One glutamate stands out on this site: it sits on a helix of the target, and a nanobody loop reaches it through both backbone and side chain. The target is the transcriptional regulator MraZ from an Acidobacteriota bacterium, and the binder is a 126-residue nanobody. Everything said here about binding comes from computed structure predictions, not from measurements.

Target sequence: MFRGNHPTRIDDKGRLKVPADFKREIEDKFQNQTFYVTSFNGKEARLYPMEEWERFEAKLAALPSLNPTRQKLLNVSNYYGQVVEMDGQGRVTIPGLLREAAEIKGEVAVMGFLQYLVVRNAEHLKNEIESAPFTAEDEKTLSDLGI
Starting binder sequence: QVQLVESGGGLVQPGGSLRLSCAASGSRISLTIMGWYRQAPGKQRELVAHIFISGRIEYADSVKGRFTISRDNAKNTVYLQMNSLKPEDTAVYYCNEAKTVVAVPENLDSSLETSWGQGTQVTVSS

In silico complex, binder last:
């Protein structure tokens, strides 16, 4: 499971160097270094190891094909999504459509979200944390769910 | 357009082995889910094995431990090594390509994003 934050830069070709800790974890757990790079909201890139994405898709396949939430998710995740292989230098390309929508350029945060990595514009992430902080009410909500 | 050509079928005695090949063109198998299915006369087509984009593999219970799916991305070819063959393995074997898990024939309400080969006959009898 991925955790932590690794500030980095995206290059002028839209490539991101996968942090060494995450790269090592991927190499230890998965048979190849193929990702599904996508977004559910156009504000961040999600980098799923391909096996994790295939497991997620299997869950979607089990839902009724007419479920409107399933259809919305397939639309947005296909709109932004691409299968991407890590190159020989440990870099993953973020698709141009997604980079533009999420302003993934310059300084970025690469964060572990348990089963996948999230890439955010560093300034956008900082502003969101400052403007919508985790509150005591949020903490109680999670405590009521057993966390 | 995607084309899948199976080969390697034939007549074999019980306990014997065969290796099936599926040569793909018009797509890169490293970016798709490849599978083997089989159909005996008068029966529905059934899953034999999948190999996913991730390299993860699934087998039908009836062939687990006897059959091995593999792929050679450089040759754009998928293989099915069939060992310890039984008369009940007699069928036409089909290669399948699906671009997503939803399009895999076993899971879907539609096969529009999937491609089939013409099949190769495997007959196991004395």

Numbering is sequential along each chain, not an antibody scheme. The glutamate is target Glu54. In the starting model, binder Ile53 and Ser54 in CDR2 both make backbone hydrogen bonds to Glu54 and Asn32 of the target, and the Ser54 side chain adds another to Glu54. Ile53 also rests against target Met50 and Val83, while binder Phe52 lies on Glu54. Binder Arg56 sits over target Glu51 but close to the like-charged Arg55. From CDR1, binder Leu31 covers target Val83. From CDR3, binder Val101 packs against target Glu54, Glu57 and Ala58, with a backbone hydrogen bond to Glu57, and Val102 meets target Ala61.

The first candidate is I53P + G55R, both in CDR2. Ile53 has the contacts just described; Gly55 only grazes target Gln31 and Asn32. The pair is predicted to be very harmful, and the model no longer settles on a reliable placement. Proline has no backbone NH to offer, which may cost hydrogen bonding at 53, but the arginine arrives with it, so the blame can't be divided.

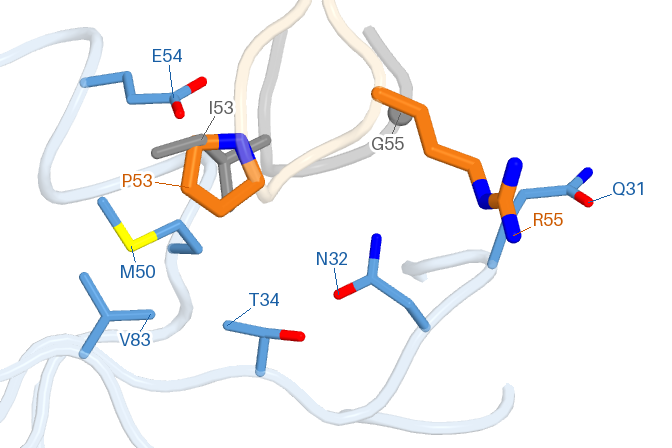
I53P + G55R, old side chains gray and new ones orange, with target Gln31, Asn32, Thr34, Met50, Glu54 and Val83 in blue. These views use one predicted model apiece and draw its polar contacts as dashes; the text follows the consensus of the predictions, so the two can differ.

Next comes F52K + R56N + T100K, again on the starting design. Phe52 lies on target Glu54, Arg56 on Glu51 near Arg55, and Thr100 in CDR3 lightly meets target Glu57. This candidate is expected to reduce affinity severely, with no trustworthy binding arrangement left. Two new lysines near glutamates look reasonable on charge alone, so the contacts don't explain the failure, and three swaps at once hide its source.

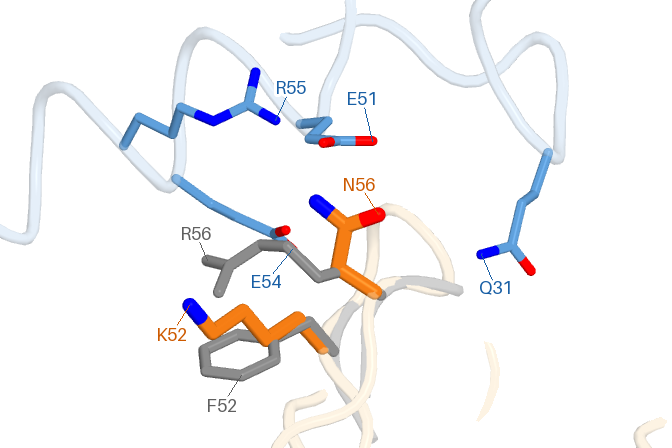
F52K and R56N laid onto the earlier design's pose, with target Gln31, Glu51, Glu54 and Arg55.

T100I tests one of those positions alone. Thr100 has just its light contact with target Glu57. The candidate is predicted to bind far worse than the current lead, which is still the starting design, and the interface can't be modelled with confidence. A likely reason is polarity: isoleucine puts a purely greasy side chain beside a charged glutamate.

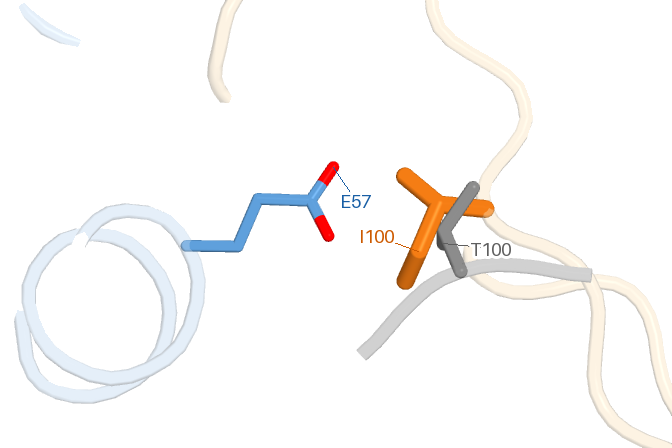
T100I laid onto the earlier design's pose, with target Glu57.

G55L goes back to the glycine that only skims target Gln31 and Asn32. This swap is predicted to be helpful, and it becomes the current lead. Leu55 now packs against both residues and makes a backbone hydrogen bond to Gln31, although neighboring Ser54 gives up its backbone bond to Asn32. The gain probably comes from a side chain covering surface that glycine leaves bare.

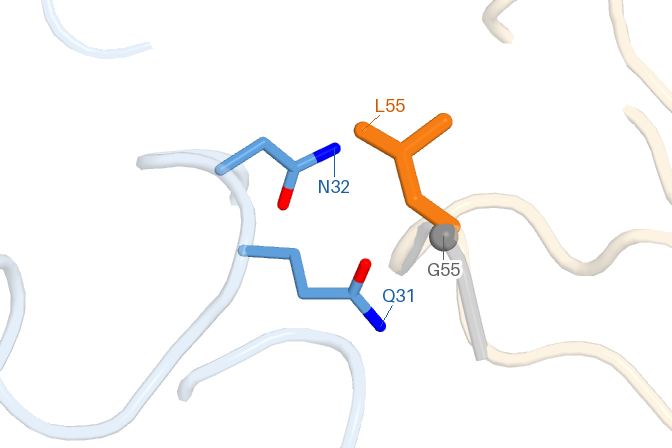
G55L, with target Gln31 and Asn32.

With Leu55 in place, I53Y changes the residue that pairs backbone hydrogen bonds to target Asn32 and Glu54 with packing on Met50 and Val83. It is expected to reduce affinity drastically; the predicted complex loses its definition, and the current lead stays. Tyrosine is larger than isoleucine and carries a polar hydroxyl, which may suit the space beside Met50 and Val83 poorly.

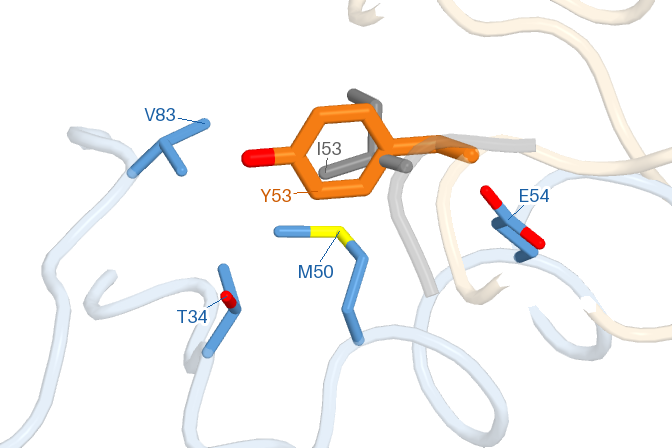
I53Y, with target Thr34, Met50, Glu54 and Val83.

F52L trims the aromatic ring that lies on target Glu54. The swap is predicted to be harmless, neither better nor worse to any meaningful degree, so it isn't carried forward. Leu52 still covers Glu54, and elsewhere binder Arg28 forms a salt bridge with target Glu85 while Leu31 also reaches Glu85. Apparently the contact at 52 needs a nonpolar side chain more than it needs a ring.

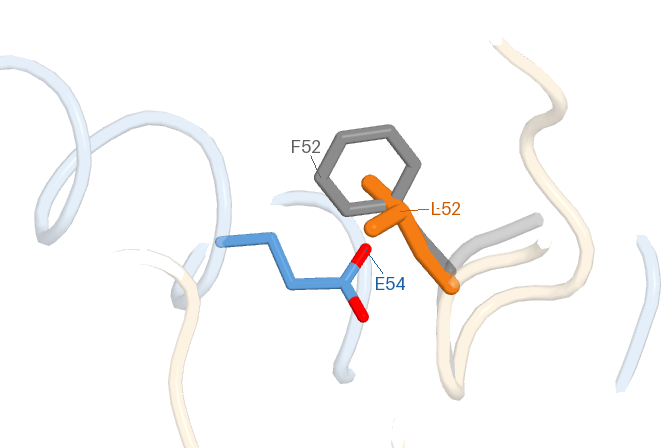
F52L, with target Glu54.

R56Y + D109S removes two charges. Arg56 lies on target Glu51 with Arg55 close by, and Asp109 in CDR3 holds a salt bridge with target Arg70. The pair is predicted to bind much worse than the current lead, and its pose can't be relied on. Serine has no charge with which to keep that salt bridge, a plausible cost, though the tyrosine may share the responsibility.

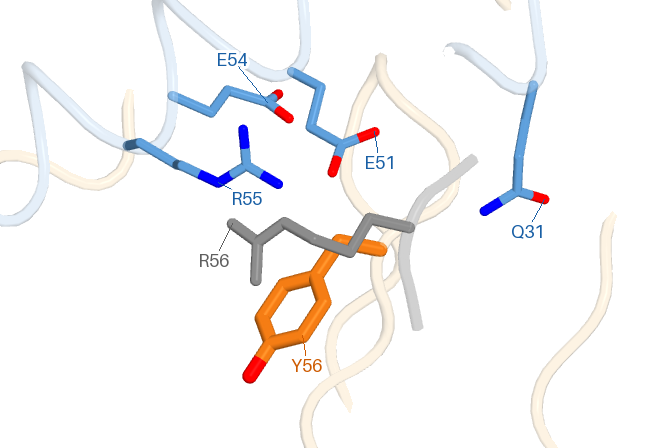
R56Y, with target Gln31, Glu51, Glu54 and Arg55.

S54T + L55G + N107G touches three contacts. Ser54 packs on target Met50 and Glu51 and hydrogen-bonds Glu54 through backbone and side chain; Leu55 covers Gln31 and Asn32; Asn107 in CDR3 leans on Ala61. Together the swaps are predicted to be severely harmful, with no dependable interface. Returning 55 to glycine strips away a side chain that had helped, but that alone can't account for the scale of the drop, since the starting design had glycine there too. Threonine at 54 and glycine at 107 can't be told apart here.

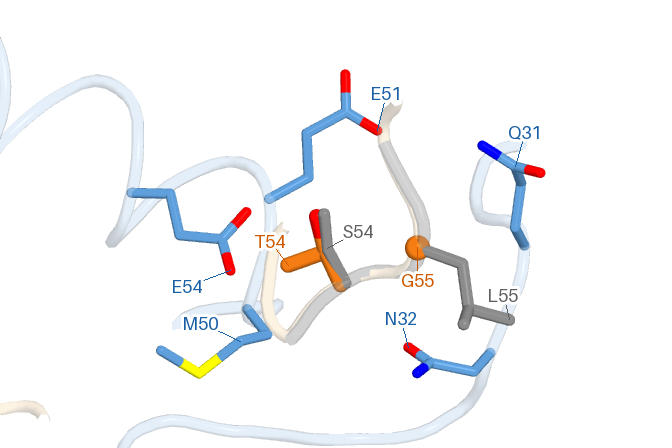
S54T and L55G laid onto the earlier design's pose, with target Gln31, Asn32, Met50, Glu51 and Glu54.

T100S is a small swap at the position beside target Glu57, where threonine makes only a light contact. It is expected to enhance affinity, and Ser100 joins Leu55 in the current lead. Serine meets Glu57 just as lightly, so the contacts don't explain the gain. What can be said is that the hydroxyl is kept and the side chain is a little smaller.

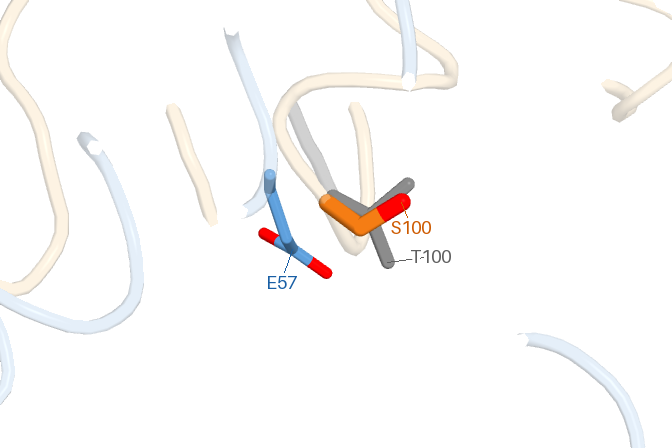
T100S, with target Glu57.

V102K swaps a CDR3 valine that lightly touches target Glu57, Ala61, Arg70 and Leu74. The candidate is predicted to bind worse, and the current lead is unchanged. The pose shifts: Lys102 merely brushes target Asn78, Val101 loses its backbone hydrogen bond to Glu57, and Arg56 ends up near the like-charged Arg55. A positive charge probably fits badly beside Ala61, Leu74 and the equally positive Arg70.

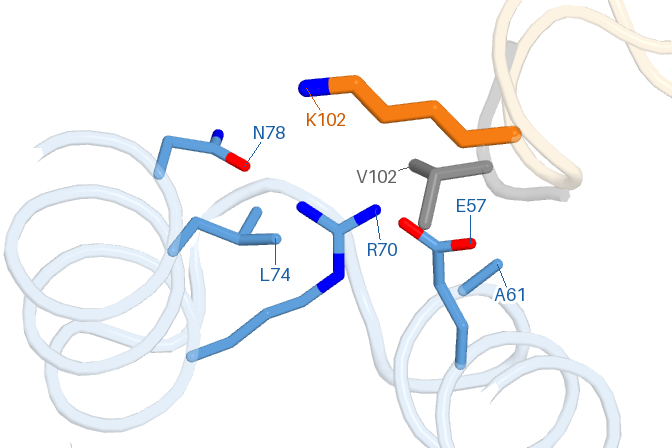
V102K, with target Glu57, Ala61, Arg70, Leu74 and Asn78.

F52R puts a positive charge where phenylalanine lies on target Glu54. Tempting as that looks, the swap is predicted to be harmful, and Phe52 stays. Arg52 still packs on Glu54, so the listed contacts don't account for the loss; opposite charge by itself is evidently not enough here.

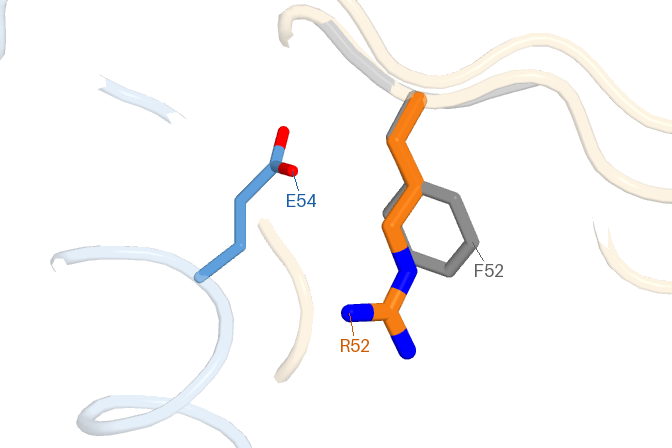
F52R, with target Glu54.

L31F enlarges the CDR1 side chain that covers target Val83. Alone, it is expected to leave affinity about where it was, and the current lead keeps Leu31. Phe31 holds on to Val83 and extends to Glu85, presumably because it is bigger, but the added contact brings no clear predicted benefit.

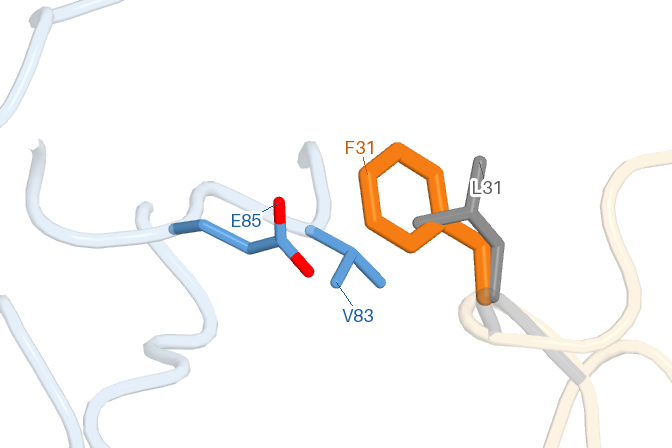
L31F, with target Val83 and Glu85.

L55I + R56K + V102L makes three conservative swaps. Leu55 packs on target Gln31 and Asn32 with its backbone bonded to Gln31, Arg56 lightly touches Gln31 and Glu54, and Val102 has its four light contacts. The combination is predicted to be helpful, and all three swaps enter the current lead. Ile55 keeps only the packing on Gln31, Lys56 stays loosely placed near Gln31 and Glu51, and Leu102 now packs on Leu60, Ala61 and Leu74. The larger nonpolar side chain at 102 is the likeliest contributor, though no candidate isolates it.

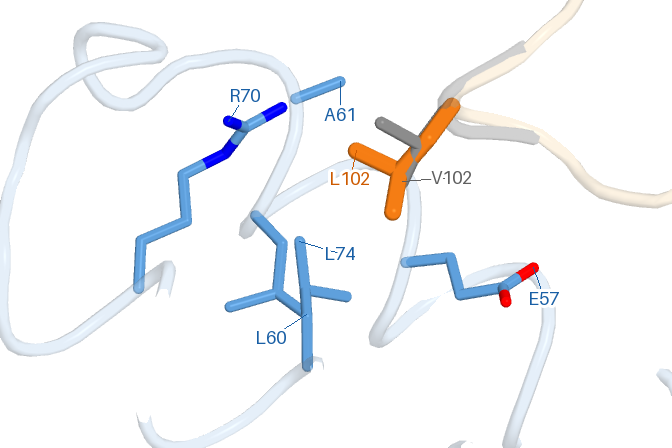
V102L, with target Glu57, Leu60, Ala61, Arg70 and Leu74.

L31F + I55L brings back the CDR1 phenylalanine and restores leucine at 55. Leu31 covers target Val83, and Ile55 packs on Gln31 alone. The pair is predicted to bind better, and both swaps are carried forward. Phe31 reaches Val83 and Glu85, Leu55 regains Asn32 and its backbone bond to Gln31, and binder Arg28 forms a salt bridge with target Glu85. The wider contact is a reasonable explanation, but the credit belongs to the pair.

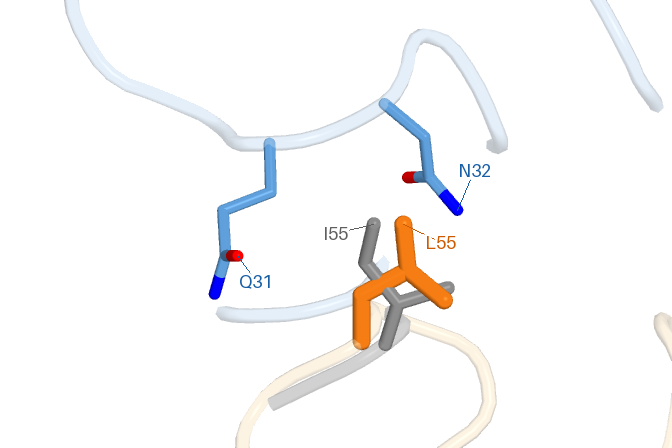
I55L, with target Gln31 and Asn32.

K56G + N107D + L108F changes one CDR2 and two CDR3 residues. Lys56 sits near the like-charged target Arg55, Asn107 packs on Ala61, and Leu108 has no steady contact with the target. The candidate is predicted to be strongly harmful, and no credible pose emerges. Removing a charge close to Arg55 might have been expected to help, so the contacts don't explain the result, and the three swaps can't be separated.

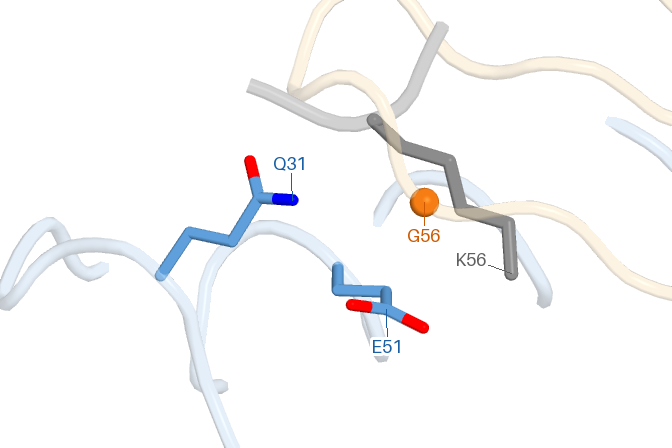
K56G, with target Gln31 and Glu51.

The overall best is therefore the design carrying L31F + G55L + R56K + T100S + V102L, predicted to bind far better than the starting nanobody.

Final binder sequence: QVQLVESGGGLVQPGGSLRLSCAASGSRISFTIMGWYRQAPGKQRELVAHIFISLKIEYADSVKGRFTISRDNAKNTVYLQMNSLKPEDTAVYYCNEAKSVLAVPENLDSSLETSWGQGTQVTVSS

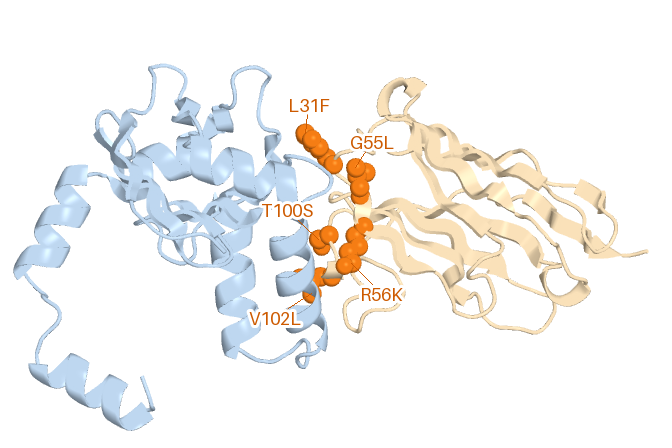
The whole final complex, target pale blue and binder pale orange, with the side chains that differ from the start as orange spheres.

So what do the predictions favor against this target? In CDR2, keep Ile53 for its backbone bonds to Asn32 and Glu54 and its packing on Met50 and Val83; tyrosine fails there alone, and proline fails in company. Ser54 serves Glu54 well, while threonine is tested only within a failing group. Position 55 wants a nonpolar side chain over Gln31 and Asn32, with leucine the best supported. Position 52 accepts phenylalanine or leucine but not arginine, despite the glutamate beneath it.

In CDR3, position 100 favors a small hydroxyl side chain, serine over threonine, and not isoleucine. Position 102 calls for a nonpolar residue facing Leu60, Ala61 and Leu74; lysine hurts, and leucine looks good, though it arrived with other swaps. Asp109 is worth keeping for its salt bridge with Arg70, with the caution that its loss was tested only alongside R56Y.

In CDR1, a nonpolar residue at 31 suits Val83, and phenylalanine pays off only in the pair with I55L. Position 56 works with arginine or lysine even though Arg55 is near; asparagine, tyrosine and glycine appear only in failing groups, so their own effects remain open, as do those of the swaps at 107.